The starting design was a 65-residue minibinder against the sulfurtransferase complex subunit TusC. It sat with its fourth strand paired along the target's C-terminal strand and its second helix lying across the neighboring hydrophobic surface. All structures and binding outcomes here came from computed predictions, and none was measured.

Target sequence: MTEPTPSDLLVILRHGPHGTNWLREGLDAALVAAAFGRRVSLLFMGEGVTALLRGQQAGPLGQKGTSATLEMLEMYDIETLLVEEAALERFGLTEADLMLPVRRLSAEAISRQPGAHRLVLTF

Starting binder: SRVRWRRFTYDELREAIAKAKANGGPAIVEDDGFSARILESKLRFALSVLLKYPGARAFFPLKEN

Predicted structure:
């Protein structure tokens, strides 16, 4: 997984599911683009990687809307979920902690993402 | 071979859309030796995102000439 997959849109998600609406807004934008037939990749960076944590049952961890939205990604054929590897390391997370399969990217691979897309949106 | 991410503000997107309409084709955007041809449909989508989500930022890749 060293080459970025070509797509029309890259959506970079930098915020977790708490404290702001930016994550939900970014996921909404991605789903709308996919509904109109665009090929969309998601890149979770920084605190955004926490959006992918498996829901736990002691209480609502990923907020109901966010978890449901993430599960809709497959229905909309959004299959390229990219995560900043350094962010996973900073949060002490592994792929086993995440609710969806992802591709982990080094800083080098992330730097090549803009050139692989025709539009980049950040939230 | 080099690529530069260039942020487009709301006003810059509106101007680029007007250019695309006037050309009857992609907007040509140039910046300091970098350029891109951007389809009106992509510009309009980016504009709609910035209108709906105040915190969003839109970037288009420009390639070195």

On binder strand 4, R57 and F59 made backbone hydrogen bonds with target T122 and V120, while F60 and P61 rested against target L119 and R118. From helix 2 and the following loop, F45, A46, V49, Y53 and A56 covered a patch formed mainly by target A33, L119, L121 and F123. Binder S41 and K42 sat by a charged cluster of target D8, R38 and R118, and W5 on strand 1 leaned on target P114 and V120. Each variant was built on and compared with the reference, meaning the best design up to that point.

In the starting binder, F45M sharply reduced predicted binding. The phenylalanine on helix 2 had lain against target A33 and L119, and with methionine the binder could not be placed reliably on the target. Methionine is hydrophobic too, so the loss suggested that the site needed the shape and rigidity of a ring.

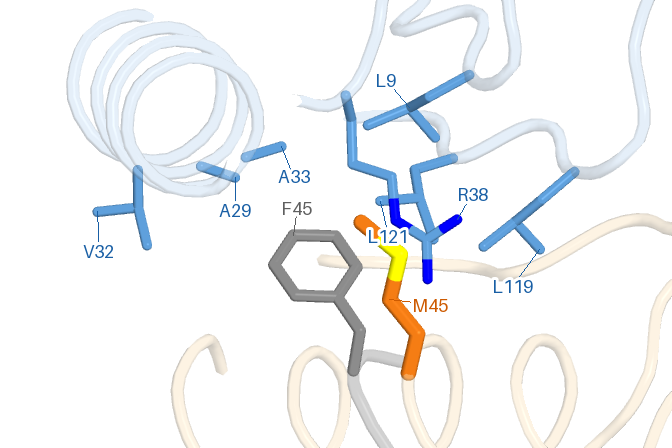
F45M, with the old side chain in gray, the new one in orange, and target residues including A33, L119 and L121 in blue. The close-ups each come from a single predicted structure, whose polar contacts are dashed; the text goes by what most predictions agree on, which may be fewer bonds.

The predicted effect of F45S on binding was strongly unfavorable. Again there was no dependable model of the complex to inspect. A small polar serine presumably could not cover target A33 and L119 as the ring had, and the starting design remained the reference.

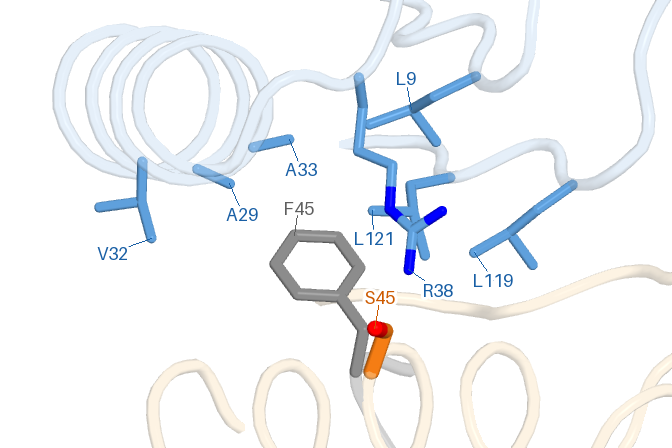
F45S beside target A29, V32, A33, L119 and L121.

Y10A likely favored complex formation, according to the prediction, and became the new reference. Neither tyrosine nor alanine at this helix 1 position made a lasting contact with the target. Elsewhere, binder F45 gained contact with target L9, and binder R57 came near the like charge of target R14. These mixed changes did not clearly explain the gain.

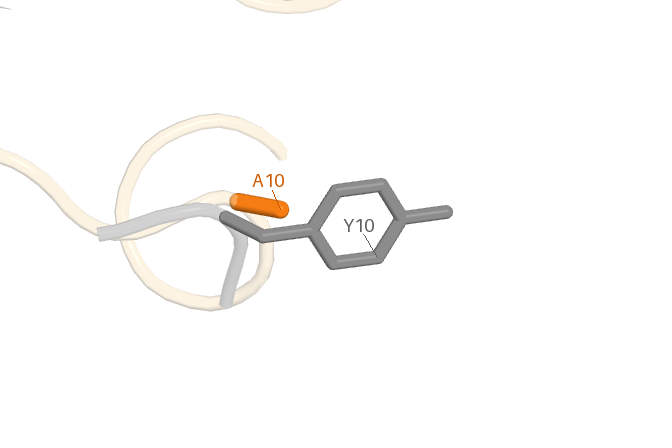
Y10A on the binder, with no target residue near enough to be drawn.

On that background, K42D greatly boosted predicted binding and was carried forward. The helix 2 lysine had formed a salt bridge with target D8, but it also sat close to R38 and against R118, both positively charged. Aspartate made salt bridges with both of those arginines. Turning repulsion into attraction probably outweighed the loss of the D8 pairing and of a contact between binder F45 and target L119.

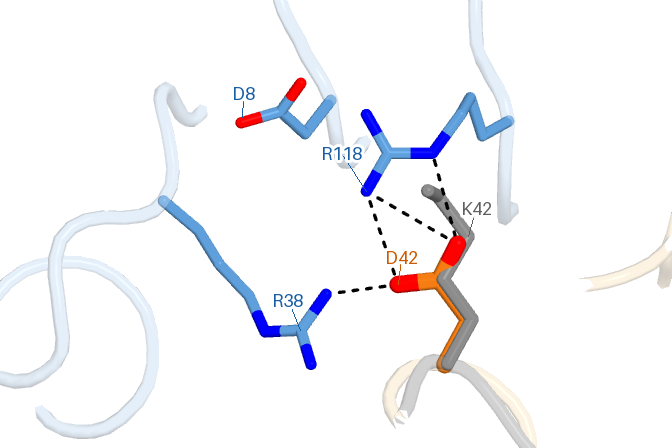
K42D among target D8, R38 and R118.

The computed effect of F59D was essentially null, so the reference stayed as it was. Aspartate gave up the ring's contact with target T122 but kept the backbone hydrogen bond to V120. Strands pair through their main chains, which may be why such a drastic change of side chain mattered so little.

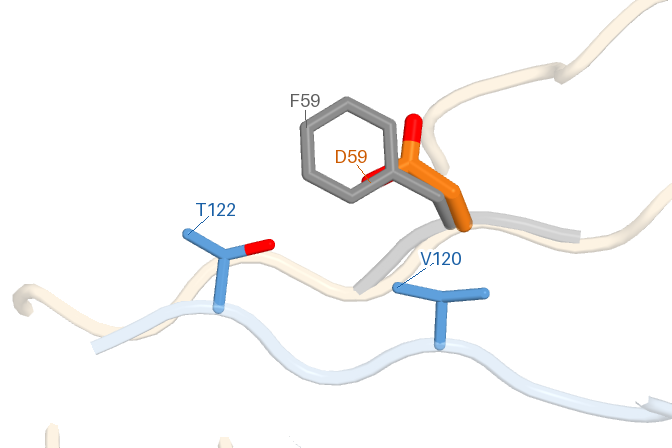
F59D opposite target V120 and T122.

F60T was predicted to disfavor complex formation and was dropped. This strand 4 phenylalanine had rested on target L119, whereas threonine hydrogen-bonded to the backbone of target R118. Binder P61 and K63 also picked up contacts with target P114 and G115, respectively. The additions apparently did not make up for removing a large hydrophobic side chain from L119.

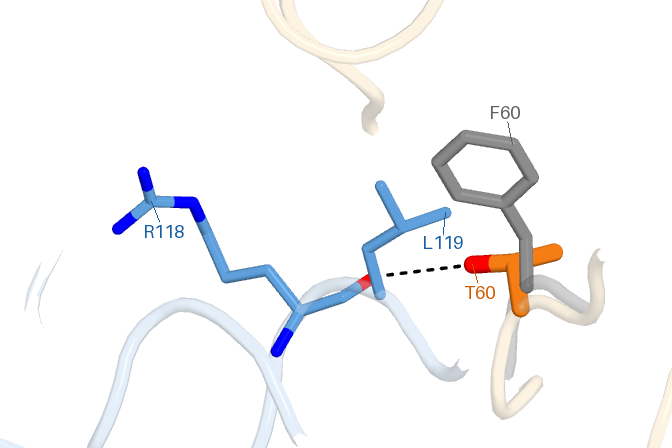
F60T next to target R118 and L119.

In this binder, F59T did not appreciably alter modelled binding and was not kept. The backbone bond to target V120 survived, and the side-chain contact with T122 disappeared. Threonine generally suits strands, but that brought no visible advantage here.

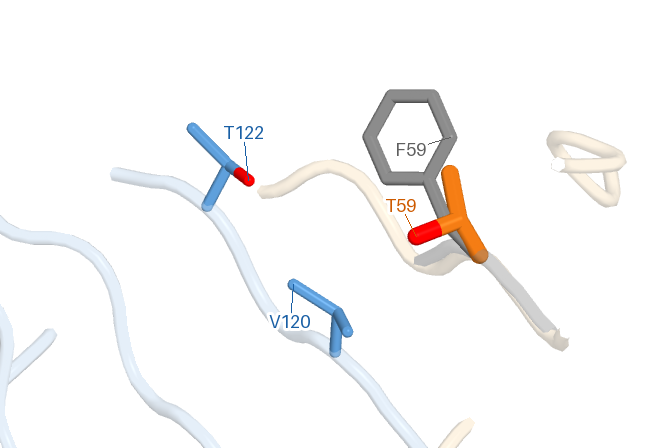
F59T with target V120 and T122.

For F59I, the predicted effect on binding was neutral, and phenylalanine stayed. Isoleucine held the same backbone bond and leaned on target V120 instead of T122. Binder W5 traded target V120 for I12, while binder V3 and P61 reached target G115 and P114. With acidic, polar and aliphatic replacements all tolerated, position 59 seemed to contribute mainly through its backbone.

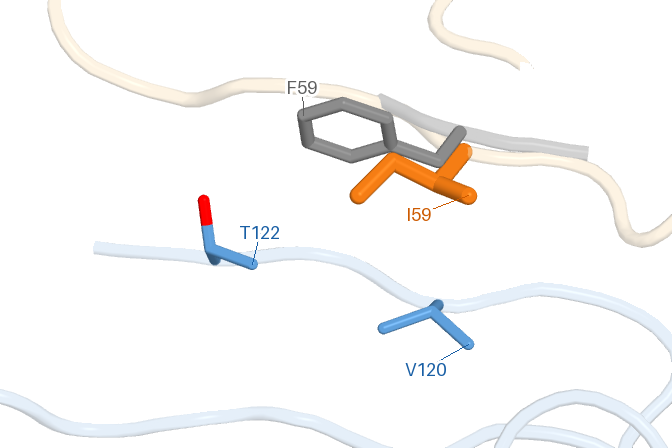
F59I alongside target V120 and T122.

A58L likely disfavored complex formation, going by the model, and was set aside. The strand 4 alanine had only grazed target L119, V120 and L121, while leucine pressed against L119 and L121. Binder F45 regained target L119 and the backbone of binder G55 bonded to target E25, but binder A46 lost its hold on L119. One plausible reading was that leucine took up too much room and disturbed the seating of helix 2.

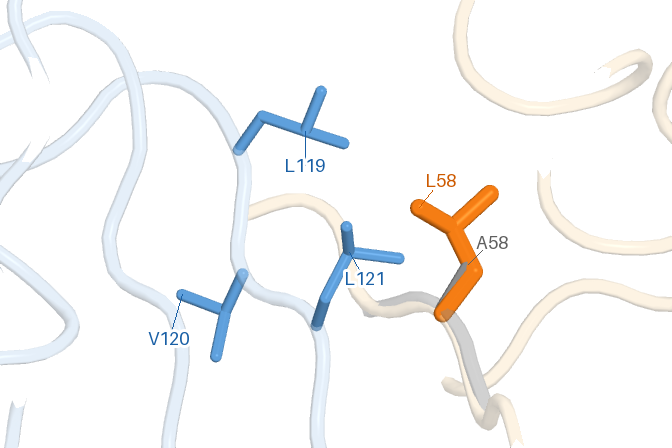
A58L facing target L119, V120 and L121.

W5P boosted predicted binding and joined Y10A and K42D in the reference. Tryptophan on strand 1 had touched target P114 and V120. Proline kept only P114, and nearby binder V3 settled against target G115. The compact, rigid residue may have let this stretch fit the target's short helix better, although the contacts alone did not establish that.

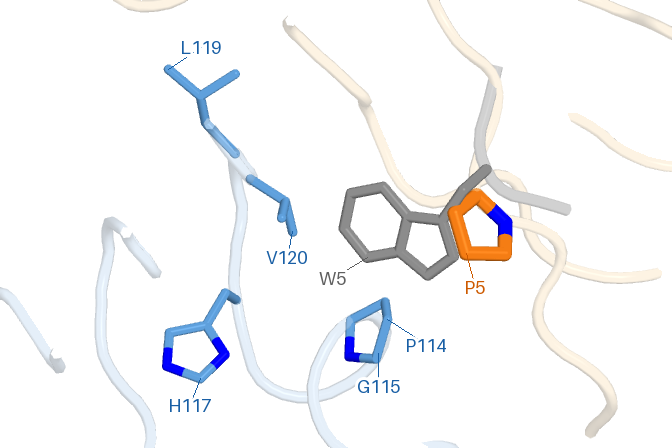
W5P near target P114, G115 and V120.

The effect of K19E on binding was computed to be negligible, and the substitution was not retained. Neither residue engaged the target steadily from this spot on helix 1. Elsewhere, binder K52 and Y53 lost the salt bridge and hydrogen bond they made with target D28 in the reference, and binder R57 approached target R14, all without an evident net cost.

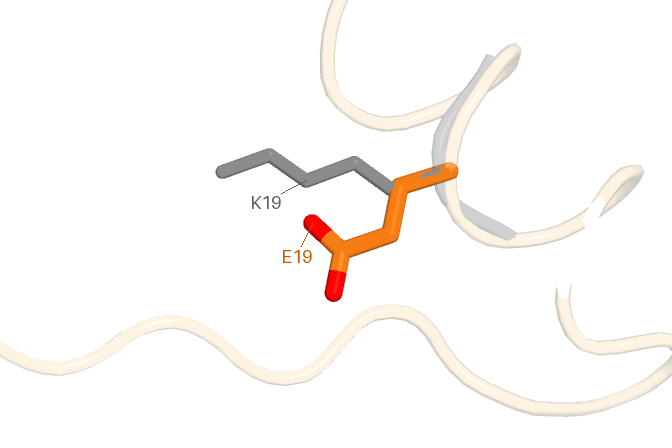
K19E on the binder, with no target residue within drawing distance.

A58V was predicted to leave complex formation about the same, so alanine stayed. Valine turned alanine's glancing approach into real contact with target L121. Binder F45 gained target L119 and binder Y53 packed against target D28 and A29, while binder V49 lost target F123. Taken with the leucine variant, this suggested room for a little more bulk but no reward for adding it.

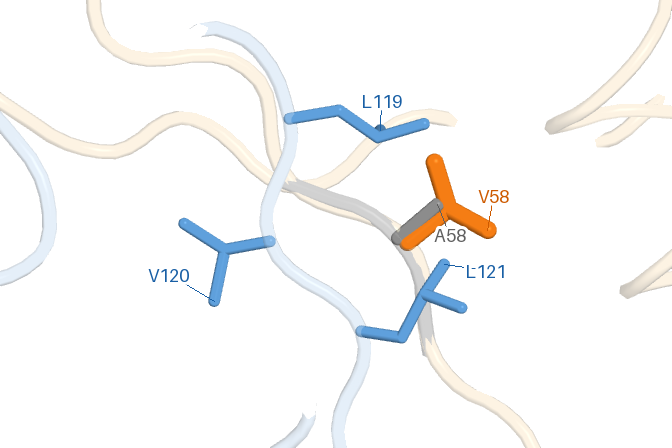
A58V facing target L119, V120 and L121.

In this binder, S41R made little difference to predicted binding and was not adopted. The hydrogen bond from this helix 2 position to target R38 used the binder's backbone, and it persisted. Arginine added positive charge near target R38 and R118, and the polar links from binder K52 and Y53 to target D28 were lost. The contacts did not explain why this went unpenalized.

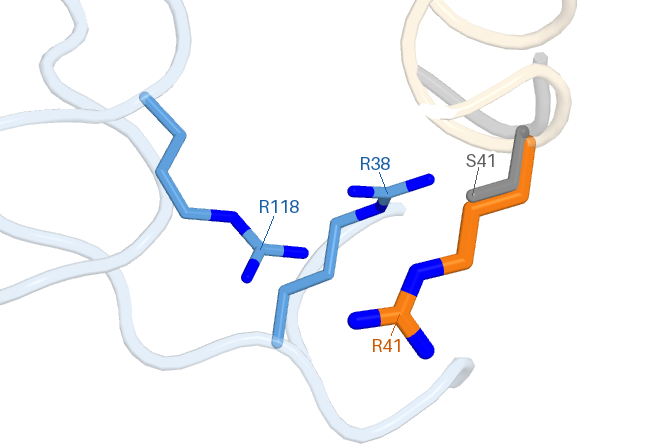
S41R beside target R38 and R118.

The modelled effect of R57N was close to null, leaving the reference unchanged. Arginine and asparagine made the same main-chain hydrogen bond with target T122. As at position 59, the strand pairing appeared to matter more than the side chain attached to it.

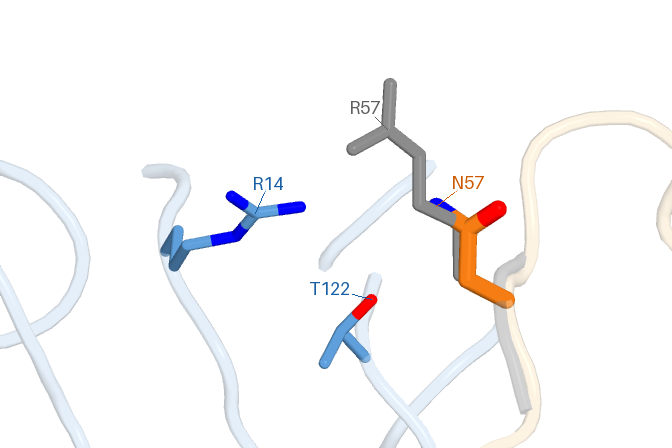
R57N with target R14 and T122.

L39Q likely left complex formation unaffected, as far as the prediction could tell, and was not carried forward. The leucine, in a binder loop, had lain against target R118, which glutamine only brushed. That contact therefore seemed to contribute little.

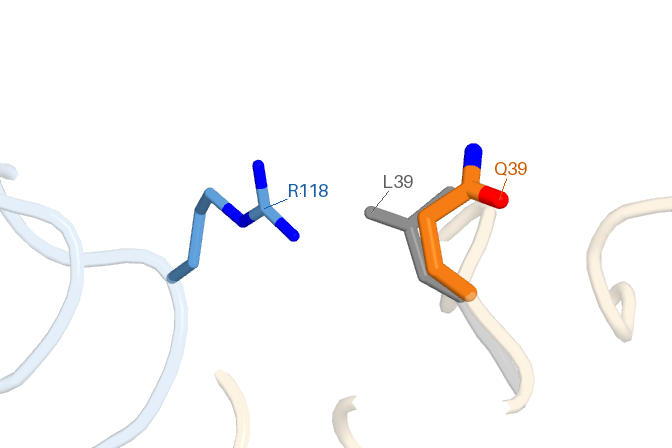
L39Q next to target R118.

F45Y did not noticeably alter predicted binding, and phenylalanine was retained. In the reference, the ring touched target A33 and R38. Tyrosine kept both, added L9, L119 and L121, and hydrogen-bonded to the backbone of target A29. Set against methionine and serine, it supported the inference that an aromatic ring was the important feature. The extra contacts brought no net gain, perhaps because burying a hydroxyl has its own cost.

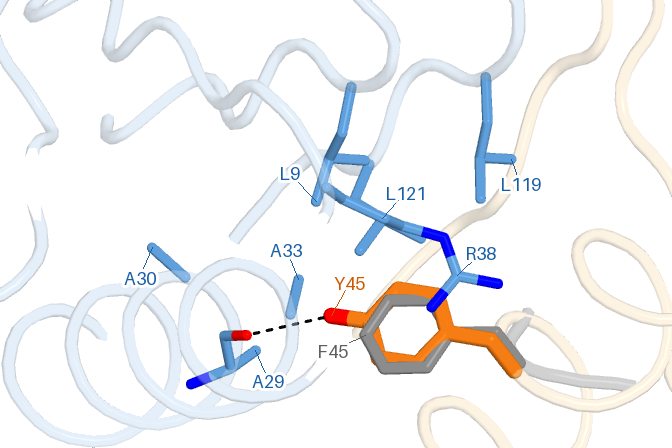
F45Y among target L9, A29, A33, R38, L119 and L121.

The best design overall carried Y10A, K42D and W5P. It was predicted to bind far better than the start, and its interface was modelled with confidence.

Final binder: SRVRPRRFTADELREAIAKAKANGGPAIVEDDGFSARILESDLRFALSVLLKYPGARAFFPLKEN

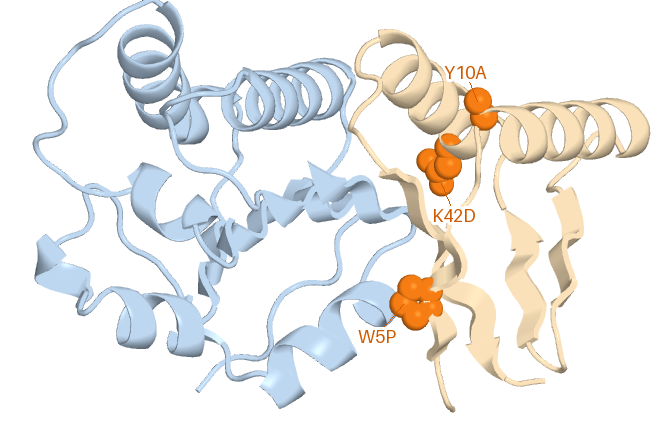
The whole final complex, with the target in pale blue, the binder in pale orange, and the side chains that differ from the start as orange spheres.

For this face of TusC, the predictions favored a binder that paired a strand with target V120 and T122 and covered the adjacent hydrophobic patch. Binder positions 57 and 59 supplied the pairing through their backbones and accepted every replacement tried. Side chains mattered more at position 45, which called for an aromatic ring, either phenylalanine or tyrosine, against target A33, and at position 60, where phenylalanine on target L119 did better than threonine. Binder A46, V49, Y53 and A56 completed the cover over target L119, L121 and F123, though none of them was varied.

The largest predicted gain came from an acidic residue at binder position 42, bridging target R38 and R118. Proline at 5 and alanine at 10 were also favored over the large aromatics they replaced, for less certain reasons, and position 58 was best kept small, as alanine or valine. The choices to avoid, by the same predictions, were lysine at 42, a non-aromatic residue at 45, leucine-sized bulk at 58 and a small polar residue at 60.